# Fitting a nanobody to a thioesterase-like domain

A lysine projected from a helix near the end of the target chain, offering a positive tip for salt bridges and a long hydrocarbon stem for packing. It belonged to a fluoroacetyl-CoA-specific thioesterase-like domain-containing protein from Synergistales, and the binder facing it was a 120-residue nanobody.

Target sequence: MLDISQLVSLGSERAIKKTVSVDDTVGNSSLYLEQFLSTSACINMVVRMATEMVDQALPQGFISVGYHTEITHEEPTMMGAEVSYKVVLKEIDGNRLTFDFEISDKNGIVSYGKHVRAVVNYTKLLEKAKERMST

Starting nanobody: QVQLQESGGGLVQAGGSLRLSCAASGSVSRIKDGDWDRQAPGKQRELVATILGSGRTTYADSVKGRFTISRDNAKNTVYLQMNSLKPEDTAVYYCNASFEGGSSIGNEYWGQGTQVTVSS

Co-folded model of the target and the binder:
Amino acid sequence: MLDISQLVSLGSERAIKKTVSVDDTVGNSSLYLEQFLSTSACINMVVRMATEMVDQALPQGFISVGYHTEITHEEPTMMGAEVSYKVVLKEIDGNRLTFDFEISDKNGIVSYGKHVRAVVNYTKLLEKAKERMST
Amino acid sequence: QVQLQESGGGLVQAGGSLRLSCAASGSVSRIKDGDWDRQAPGKQRELVATILGSGRTTYADSVKGRFTISRDNAKNTVYLQMNSLKPEDTAVYYCNASFEGGSSIGNEYWGQGTQVTVSS
């Protein structure tokens, strides 16, 4: 049985600290932002953390894929700042897993949001994608 | 809250037949895609049969010509007719379904499984 609630636990969390490096500034839309933590770097870290929390527990042939992501930026963060990423599994509904996340520095929360992953069979995902291409 | 309930498993002699049913409840939405997977002890989970919203069906090579997947929209149920059963078909069989009105990715649900045992 693929009952995801038997494979991962609601309320599970992971936290990672990282000093913002030049690689975390990639994807900014303006030269004026070249020294700031980018939206894409925030999302990449959150996706990596959520994927690692889930995919190791899945049976072979199953993966998680991104379904929905929202992020709010409250405070700017510069290269050289230390930030903490916190990801918490909040909800499981069918094949969807909803994670809350926060990104904080020594002065409080700088960004937060939600990331939803869908657990799918990889072969079936390929069949659906191929069918969509041929219509 | 959608629930899938498998039924129709059991013990059967080789060469026999079984019909598995997978009924969706707790939803007014019709089944769009349906699948049957199986897993034998110590083996990888195997996709056995698929019926898509278009009505297109696909089968694993190991079951082609013996198994037939179908869908009854009025009963919101997916079936697996299994004929000419072999001991190699012994496994827990799992139903999986997606529903109309939802995404093709984030709208899938799984059943609890039903045991099929084929004796020689």
């Amino acid at each position: 049985m693929l009952d995801i609630s038997q494979l991962v636990s609601l309320g599970s969390e992971r936290a990672i600290k990282k000093t913002v490096s030049v690689d975390d500034t990639v994807g900014n839309s303006s030269l004026y932002l070249e020294q700031f933590l980018s939206t894409s770097a925030c999302i990449n870290m959150v996706v990596r953390m959520a994927t690692e929390m889930v995919d190791q527990a899945l049976p072979q042939g199953f993966i998680s894929v991104g379904y929905h992501t929202e992020i709010t930026h409250e405070e700017p963060t510069m290269m050289g700042a230390e930030v903490s990423y916190k990801v918490v599994l909040k909800e499981i509904d069918g094949n969807r897993l909803t994670f809350d996340f926060e990104i904080s520095d020594k002065n409080g929360i700088v960004s937060y949001g939600k990331h939803v992953r869908a657990v799918v069979n990889y072969t079936k995902l390929l069949e659906k994608a191929k069918e969509r291409m041929s219509t | 809250q959608v629930q899938l309930q498998e039924s129709g498993g059991g013990l059967v002699q080789a060469g026999g037949s079984l019909r598995l049913s997978c009924a969706a409840s707790g939803s007014v939405s019709r089944i769009k895609d349906g699948d049957w997977d199986r897993q034998a002890p110590g083996k990888q989970r195997e996709l056995v049969a698929t019926i898509l919203g278009s009505g297109r069906t696909t089968y694993a090579d190991s079951v082609k010509g013996r198994f037939t997947i179908s869908r009854d929209n009025a009963k919101n149920t997916v079936y697996l007719q299994m004929n000419s059963l072999k001991p190699e078909d012994t496994a827990v069989y799992y139903c999986n379904a997606s529903f109309e009105g939802g995404s093709s990715i984030g709208n899938e649900y799984w059943g609890q499984g039903t045991q099929v045992t084929v004796s020689s």

That lysine was K124. It shared its helix with the target's E127, K128 and E131, while a neighbouring loop and strand presented N95 and R96. Numbering is sequential along each chain, with no antibody scheme applied. Every structure and effect described here came from computation rather than experiment.

All swaps were in the binder. Each mutant was built from and compared with the reference, the best design up to that point.

## 1. Positions 96, 106 and 109

Swapping N to G at position 96, G to S at position 106 and Y to D at position 109 made predicted binding weaker. In this CDR3 loop, N96 had grazed the target's K124, the G106 backbone had hydrogen-bonded to the target's R96, and Y109 had rested on the target's G94. The mutant could not be placed reliably, so the cause remained open.

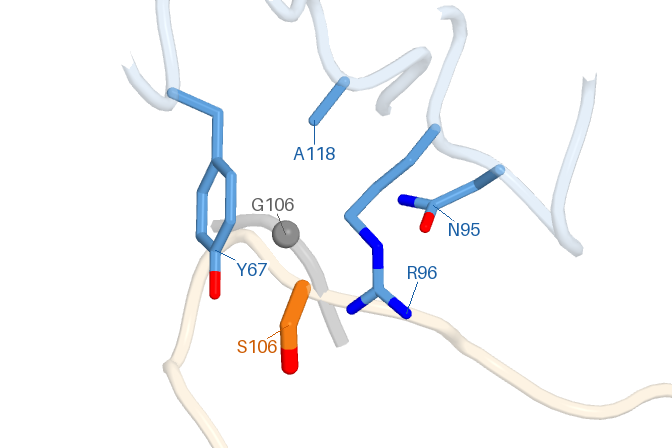
The G to S swap at position 106 near target N95 and R96, with the old side chain gray, the new one orange and target residues blue. Throughout, dashed lines are the polar contacts of just the one model drawn; a bond that most other predictions lack is treated as absent in the text.

## 2. Positions 35, 105 and 106

Predicted binding was weaker with D to F at position 35, I to P at position 105 and G to A at position 106. D35 had formed a salt bridge with the target's K124, while positions 105 and 106 had bonded through their backbones to its N95 and R96. No trustworthy complex emerged. Proline and alanine both restrict the backbone and may have disturbed the loop.

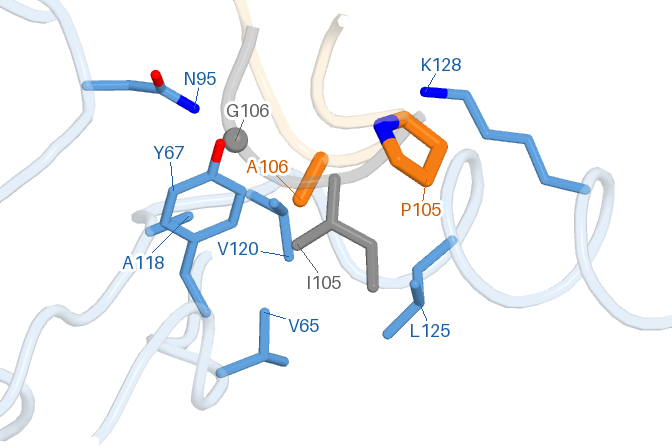
I to P at position 105 and G to A at position 106, near target Y67, N95 and V120.

## 3. Positions 35, 96 and 105

This mutant combined D to W at position 35, N to T at position 96 and I to D at position 105, and its predicted binding was weaker. It removed the acid that had paired with the target's K124 and put a charge where isoleucine had bonded through its backbone to N95. With the pose uncertain, no one swap could be blamed.

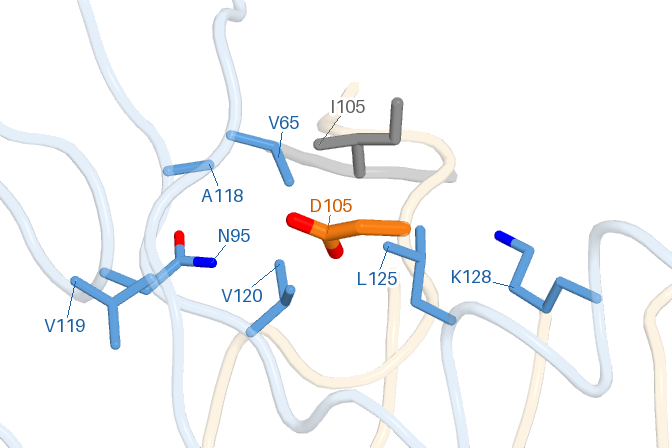
I to D at position 105, with target V65, N95, V120 and L125.

## 4. Positions 32, 35 and 108

With K to Q at position 32, D to W at position 35 and E to I at position 108, predicted binding became stronger. Q32 brushed the target's K128, where the old lysine had made no steady contact. W35 packed against the target's K124 without the former salt bridge. I108 kept a backbone hydrogen bond to the target's N95 but gave up the glutamate's bridges to both lysines.

The binder's D33 now also paired with K124, although it lay near the like-charged target E131, and S104 and Y109 lost their contacts. Nonpolar cover for the lysine's stem, with an acid still at its tip, may explain the net gain. All three swaps entered the reference.

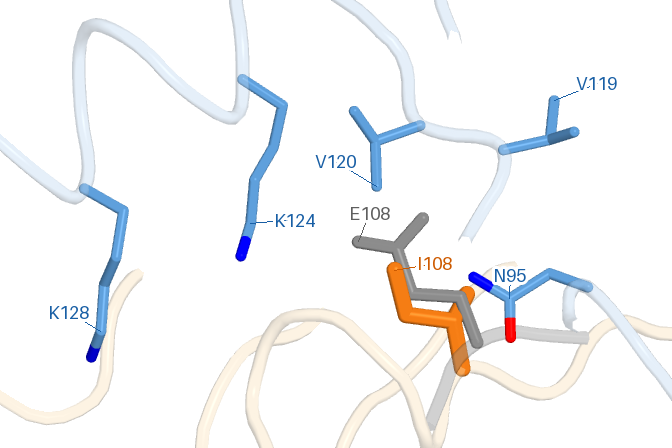
E to I at position 108, beside target N95, K124 and K128.

## 5. Position 107

A lone swap, N to D at position 107, gave stronger predicted binding. The asparagine in CDR3 had only skimmed the target's Y67, N95 and R96, whereas the aspartate formed a salt bridge with R96. The two side chains are nearly the same shape, so the added charge was the likely cause. D107 was carried forward.

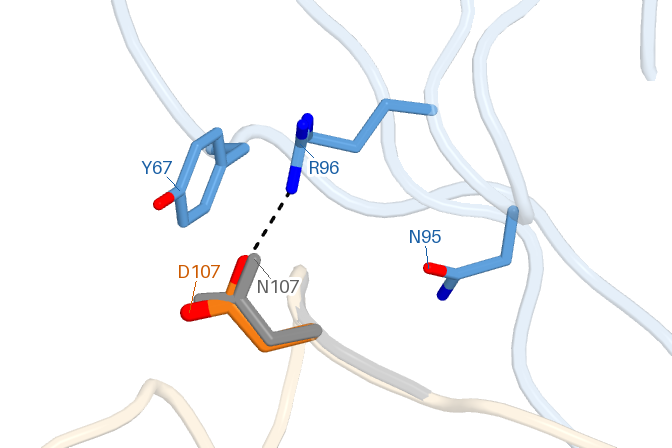
N to D at position 107, with target Y67, N95 and R96.

## 6. Position 54

Changing S to I at position 54 left predicted binding weaker. The CDR2 serine had packed against the target's E131 and hydrogen-bonded to it through both side chain and backbone. Isoleucine made no lasting contact, and the binder's T58 also came away from the target's E127. The cost probably lay in loosening CDR2 from the helix.

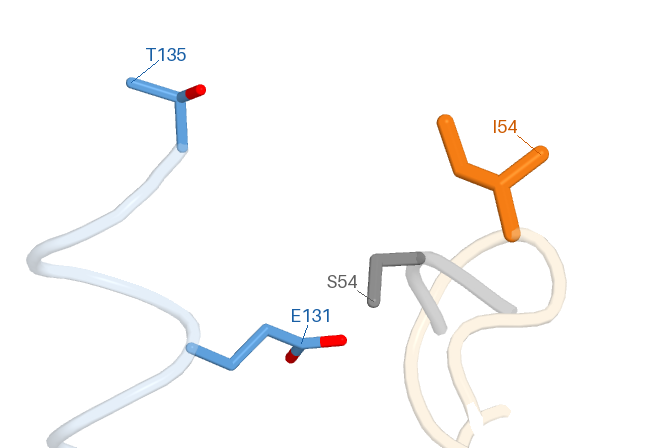
S to I at position 54, near target E131 and T135.

## 7. Positions 103, 104 and 106

Predicted binding was far weaker after S to V at position 103, S to E at position 104 and G to K at position 106. The serines had lain against the target's Y67 and K128, and the glycine backbone had bonded to its R96. No dependable pose was found. Larger side chains may have crowded this stretch, and every mutant replacing G106 had now fared badly, though always alongside other swaps.

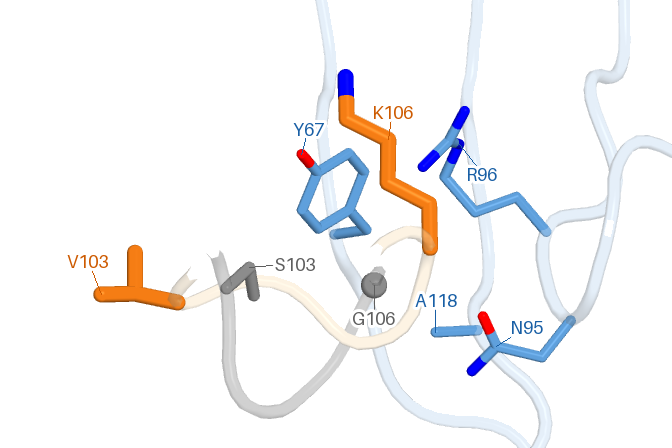
S to V at position 103 and G to K at position 106, laid onto the earlier design's pose near target Y67 and R96.

## 8. Positions 28 and 98

Together, V to T at position 28 and S to D at position 98 produced stronger predicted binding. Position 28 had no steady contact with the target before or after. S98 had none either, but D98 formed a salt bridge with the target's K124. That bridge was the plausible source of the gain, although the swaps were never separated. Both were kept.

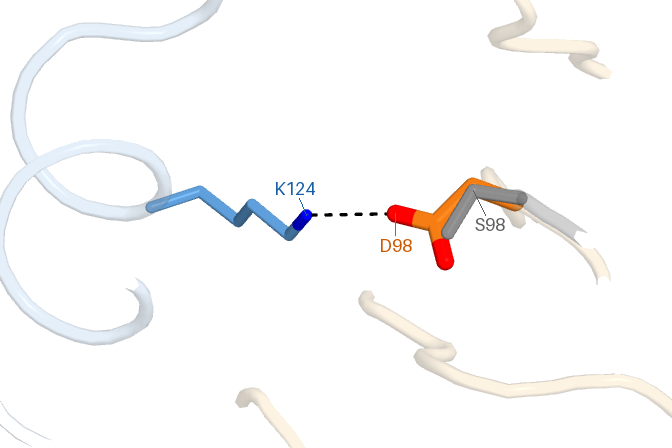
S to D at position 98, with target K124.

## 9. Positions 50, 53 and 54

CDR2 received T to L at position 50, G to Q at position 53 and S to W at position 54, and predicted binding was stronger. T50 and G53 had scarcely reached the target. L50 now packed on its K124 and E127, while Q53 hydrogen-bonded to K128 and, through the backbone, to E131. W54 lost the serine's side-chain bond but kept the backbone bond to E131 and, unlike the earlier isoleucine, lay across the target's E131, R132 and T135.

The binder's G55 also bonded to E131, and its R56 settled against the target's E127 and K130. Broader coverage of the helix probably helped, and this mutant became the reference.

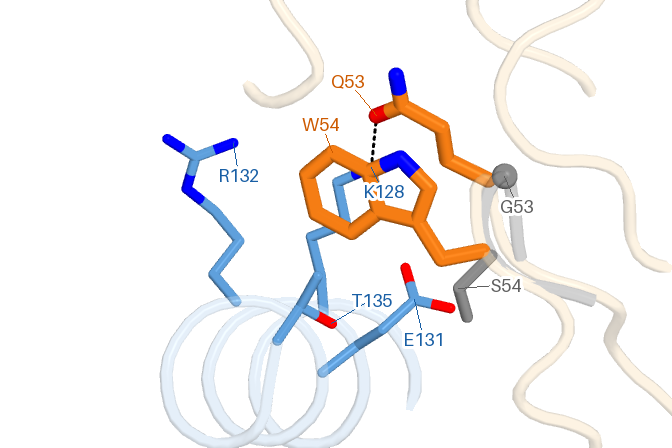
G to Q at position 53 and S to W at position 54, with target K128, E131, R132 and T135.

## 10. Positions 50, 55 and 105

The swaps L to I at position 50, G to N at position 55 and I to E at position 105 made predicted binding far weaker. These positions had supplied packing on the target's K124 and E127 and backbone bonds to its E131 and N95. The mutant had no credible pose. As in mutant 3, an acid at position 105 may have suited the largely nonpolar surroundings poorly.

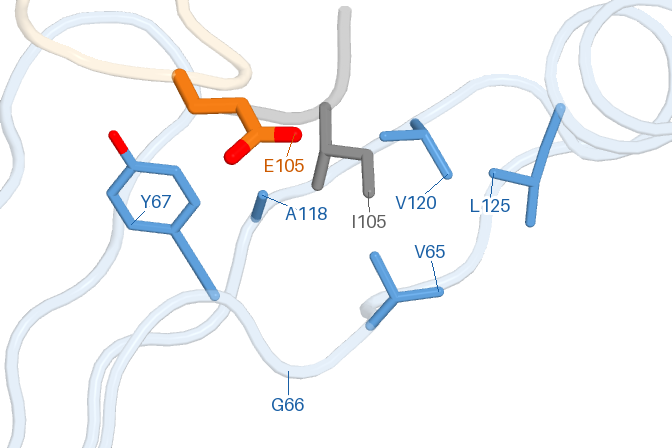
I to E at position 105, laid onto the earlier design's pose near target V65, Y67, V120 and L125.

## 11. Positions 55 and 108

Weaker predicted binding followed G to M at position 55 and I to D at position 108. Methionine lost the glycine's backbone bond to the target's E131, and the binder's Q53 and T58 also lost bonds to the helix. D108 gained a salt bridge to the target's K124 and still packed on N95, but lost the backbone bond there. The new bridge and shifted packing by the binder's W110 apparently did not repay those losses.

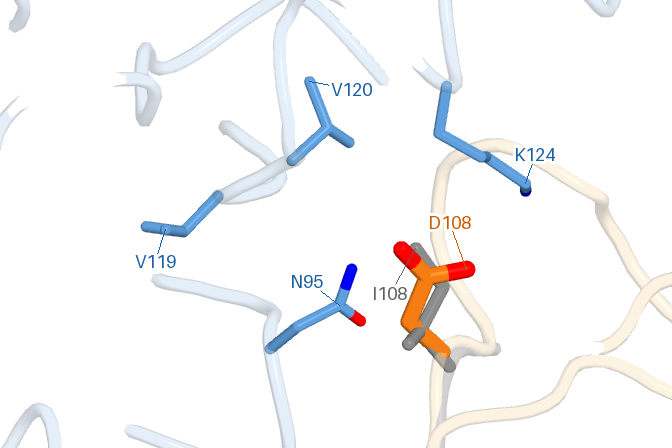
I to D at position 108, beside target N95, V120 and K124.

## 12. Position 103

On its own, S to I at position 103 made predicted binding far weaker. Isoleucine packed on the target's Y67, which serine had only grazed. However, the binder's S104 and I108 lost their backbone hydrogen bonds to the target's K124 and N95. The bulkier residue seemed to gain local contact by displacing the rest of CDR3.

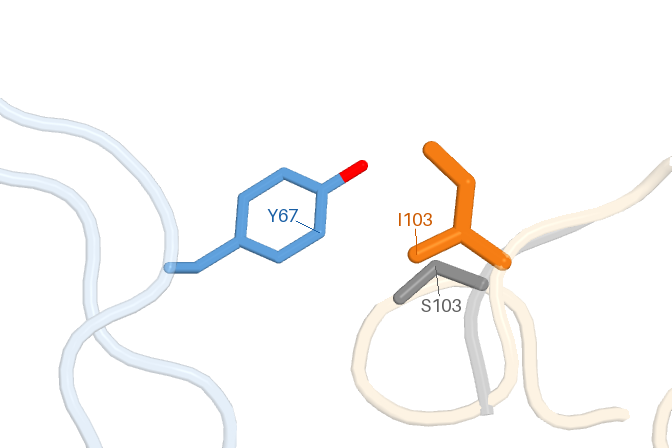
S to I at position 103, next to target Y67.

## 13. Positions 50 and 107

Pairing L to F at position 50 with D to Y at position 107 yielded weaker predicted binding. F50 still packed on the target's E127 but no longer on K124, and Y107 lay against the target's R96 without a salt bridge. The binder's T58 and S104 lost hydrogen bonds, while I108 gained packing on the target's V120. Given mutant 5, the missing charge probably contributed.

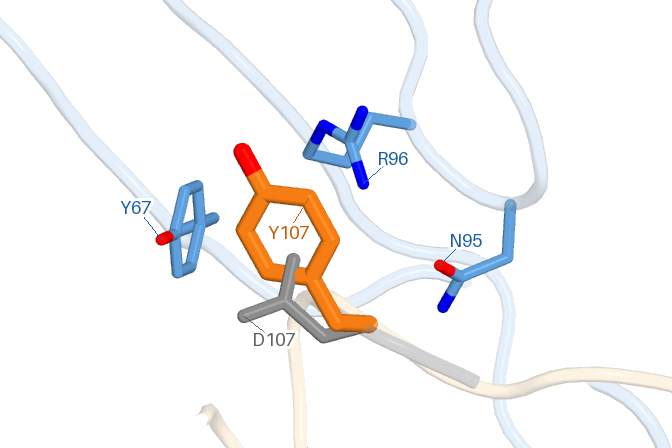
D to Y at position 107, with target Y67, N95 and R96.

## 14. Positions 50, 56 and 98

Predicted binding became far weaker with L to F at position 50, R to K at position 56 and D to E at position 98. F50 again missed the target's K124. R56 had spanned the target's E127, K130 and E131 and formed a salt bridge with E127, which lysine hardly reached. E98 bridged to both K124 and K128, but the binder's L52 and Q53 lost helix contacts. Preserving charge was apparently not enough to keep CDR2 seated.

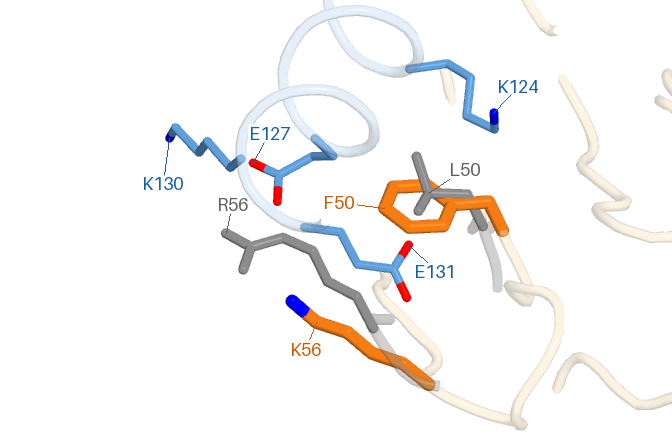
L to F at position 50 and R to K at position 56, with target K124, E127, K130 and E131.

## 15. Positions 33, 50 and 103

A mutant carrying D to Y at position 33, L to P at position 50 and S to D at position 103 showed far weaker predicted binding. It removed D33's capacity to pair with the target's K124 and K128, shortened the side chain covering K124 and E127, and altered the sensitive serine near Y67. Any of these might have mattered, and no reliable structure distinguished them.

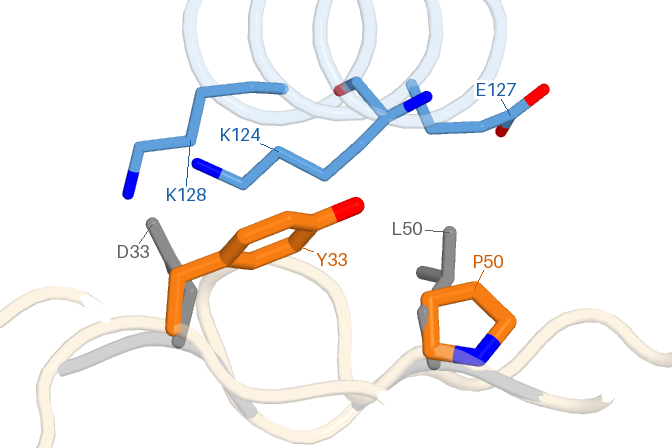
D to Y at position 33 and L to P at position 50, laid onto the earlier design's pose near target K124, E127 and K128.

## 16. Positions 53, 54 and 58

After Q to S at position 53, W to S at position 54 and T to N at position 58, predicted binding was essentially unchanged, and the reference stayed. S53 made only faint contact. S54 traded the tryptophan's broad packing for a side-chain hydrogen bond to the target's E131, and N58 packed on E127 where threonine had bonded to it.

The binder's G55 and R56 lost some contacts, while I105 gained packing on the target's Y67. The balance suggested that Q53 and W54 were not indispensable.

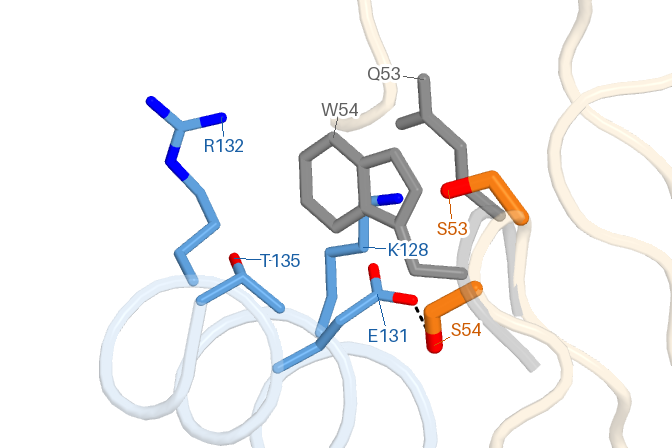
Q to S at position 53 and W to S at position 54, with target K128, E131, R132 and T135.

## 17. Position 56

Reversing a charge, R to E at position 56, led to weaker predicted binding. Glutamate kept none of the arginine's contacts, and the binder's W54, G55 and T58 each lost some hold on the helix. Although arginine had sat near the target's positive K130, the acidic E127 and E131 probably mattered more and repelled the new side chain.

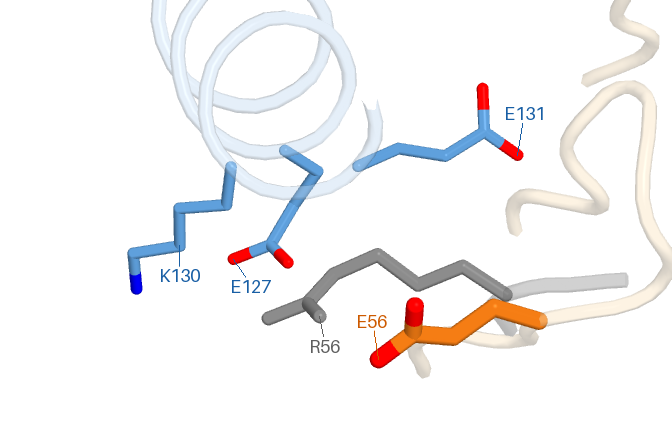
R to E at position 56, near target E127, K130 and E131.

## 18. Positions 52, 56 and 104

With L to V at position 52, R to K at position 56 and S to P at position 104, predicted binding was far weaker. L52 had packed across the target's E127, K128 and E131, R56 had paired with E127, and the S104 backbone had bonded to K124. The placement was too uncertain to interpret, though reduced reach in CDR2 or a stiffer CDR3 could have contributed.

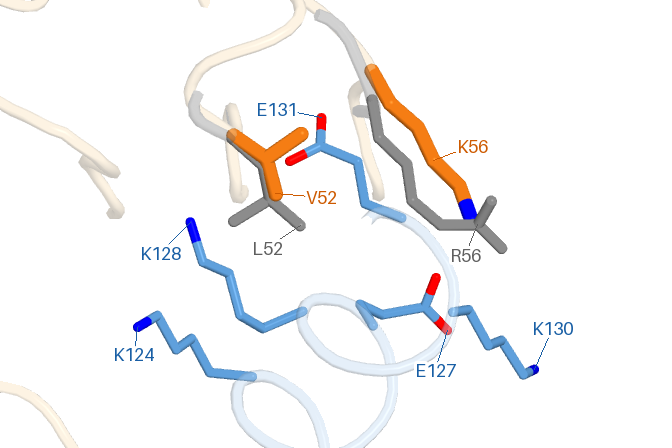
L to V at position 52 and R to K at position 56, laid onto the earlier design's pose along target K124, E127, K128, K130 and E131.

## What the predictions favored

Mutant 9 was the best design overall, accumulating the swaps of mutants 4, 5, 8 and 9. Its interface was modelled with confidence, and its predicted binding was far stronger than that of the starting nanobody.

Final nanobody: QVQLQESGGGLVQAGGSLRLSCAASGSTSRIQDGWWDRQAPGKQRELVALILQWGRTTYADSVKGRFTISRDNAKNTVYLQMNSLKPEDTAVYYCNADFEGGSSIGDIYWGQGTQVTVSS

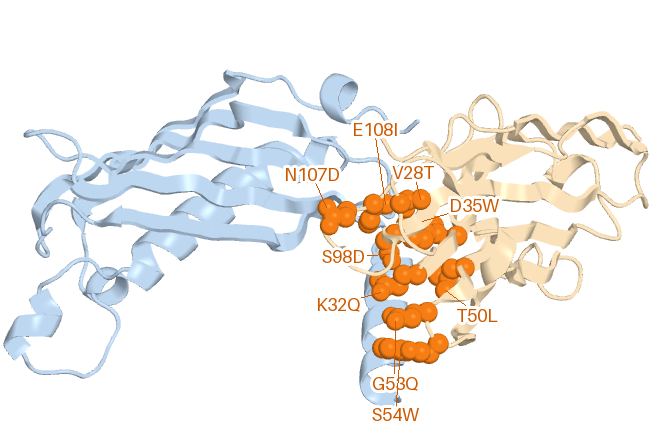
The whole final complex, with the target pale blue, the binder pale orange and side chains that differ from the start as orange spheres.

The predictions favored meeting the target's charged helix with both opposite charges and nonpolar packing. The binder's D33 paired with K124 and K128, and D98 with K124, while W35, L50 and L52 lay against the helix side chains. Arginine at position 56 suited the target's E127. Position 54 worked with serine or tryptophan in designs that held on to E131. Most of these preferences came from combined swaps and remained tentative.

Beside the helix, the clearest preference was aspartate at binder position 107, facing the target's R96. Binder positions 104, 105, 106 and 108 supplied backbone hydrogen bonds, and the framework's Q44, L47 and W110 added contacts around the edge.

The predictions argued directly against isoleucine at positions 54 and 103 and glutamate at position 56. Less directly, they discouraged replacing G55, G106 or L50, placing an acid at position 105, and introducing proline at the interface. Above all, they favored new contacts that left the backbone bonds of CDR2 and CDR3 intact.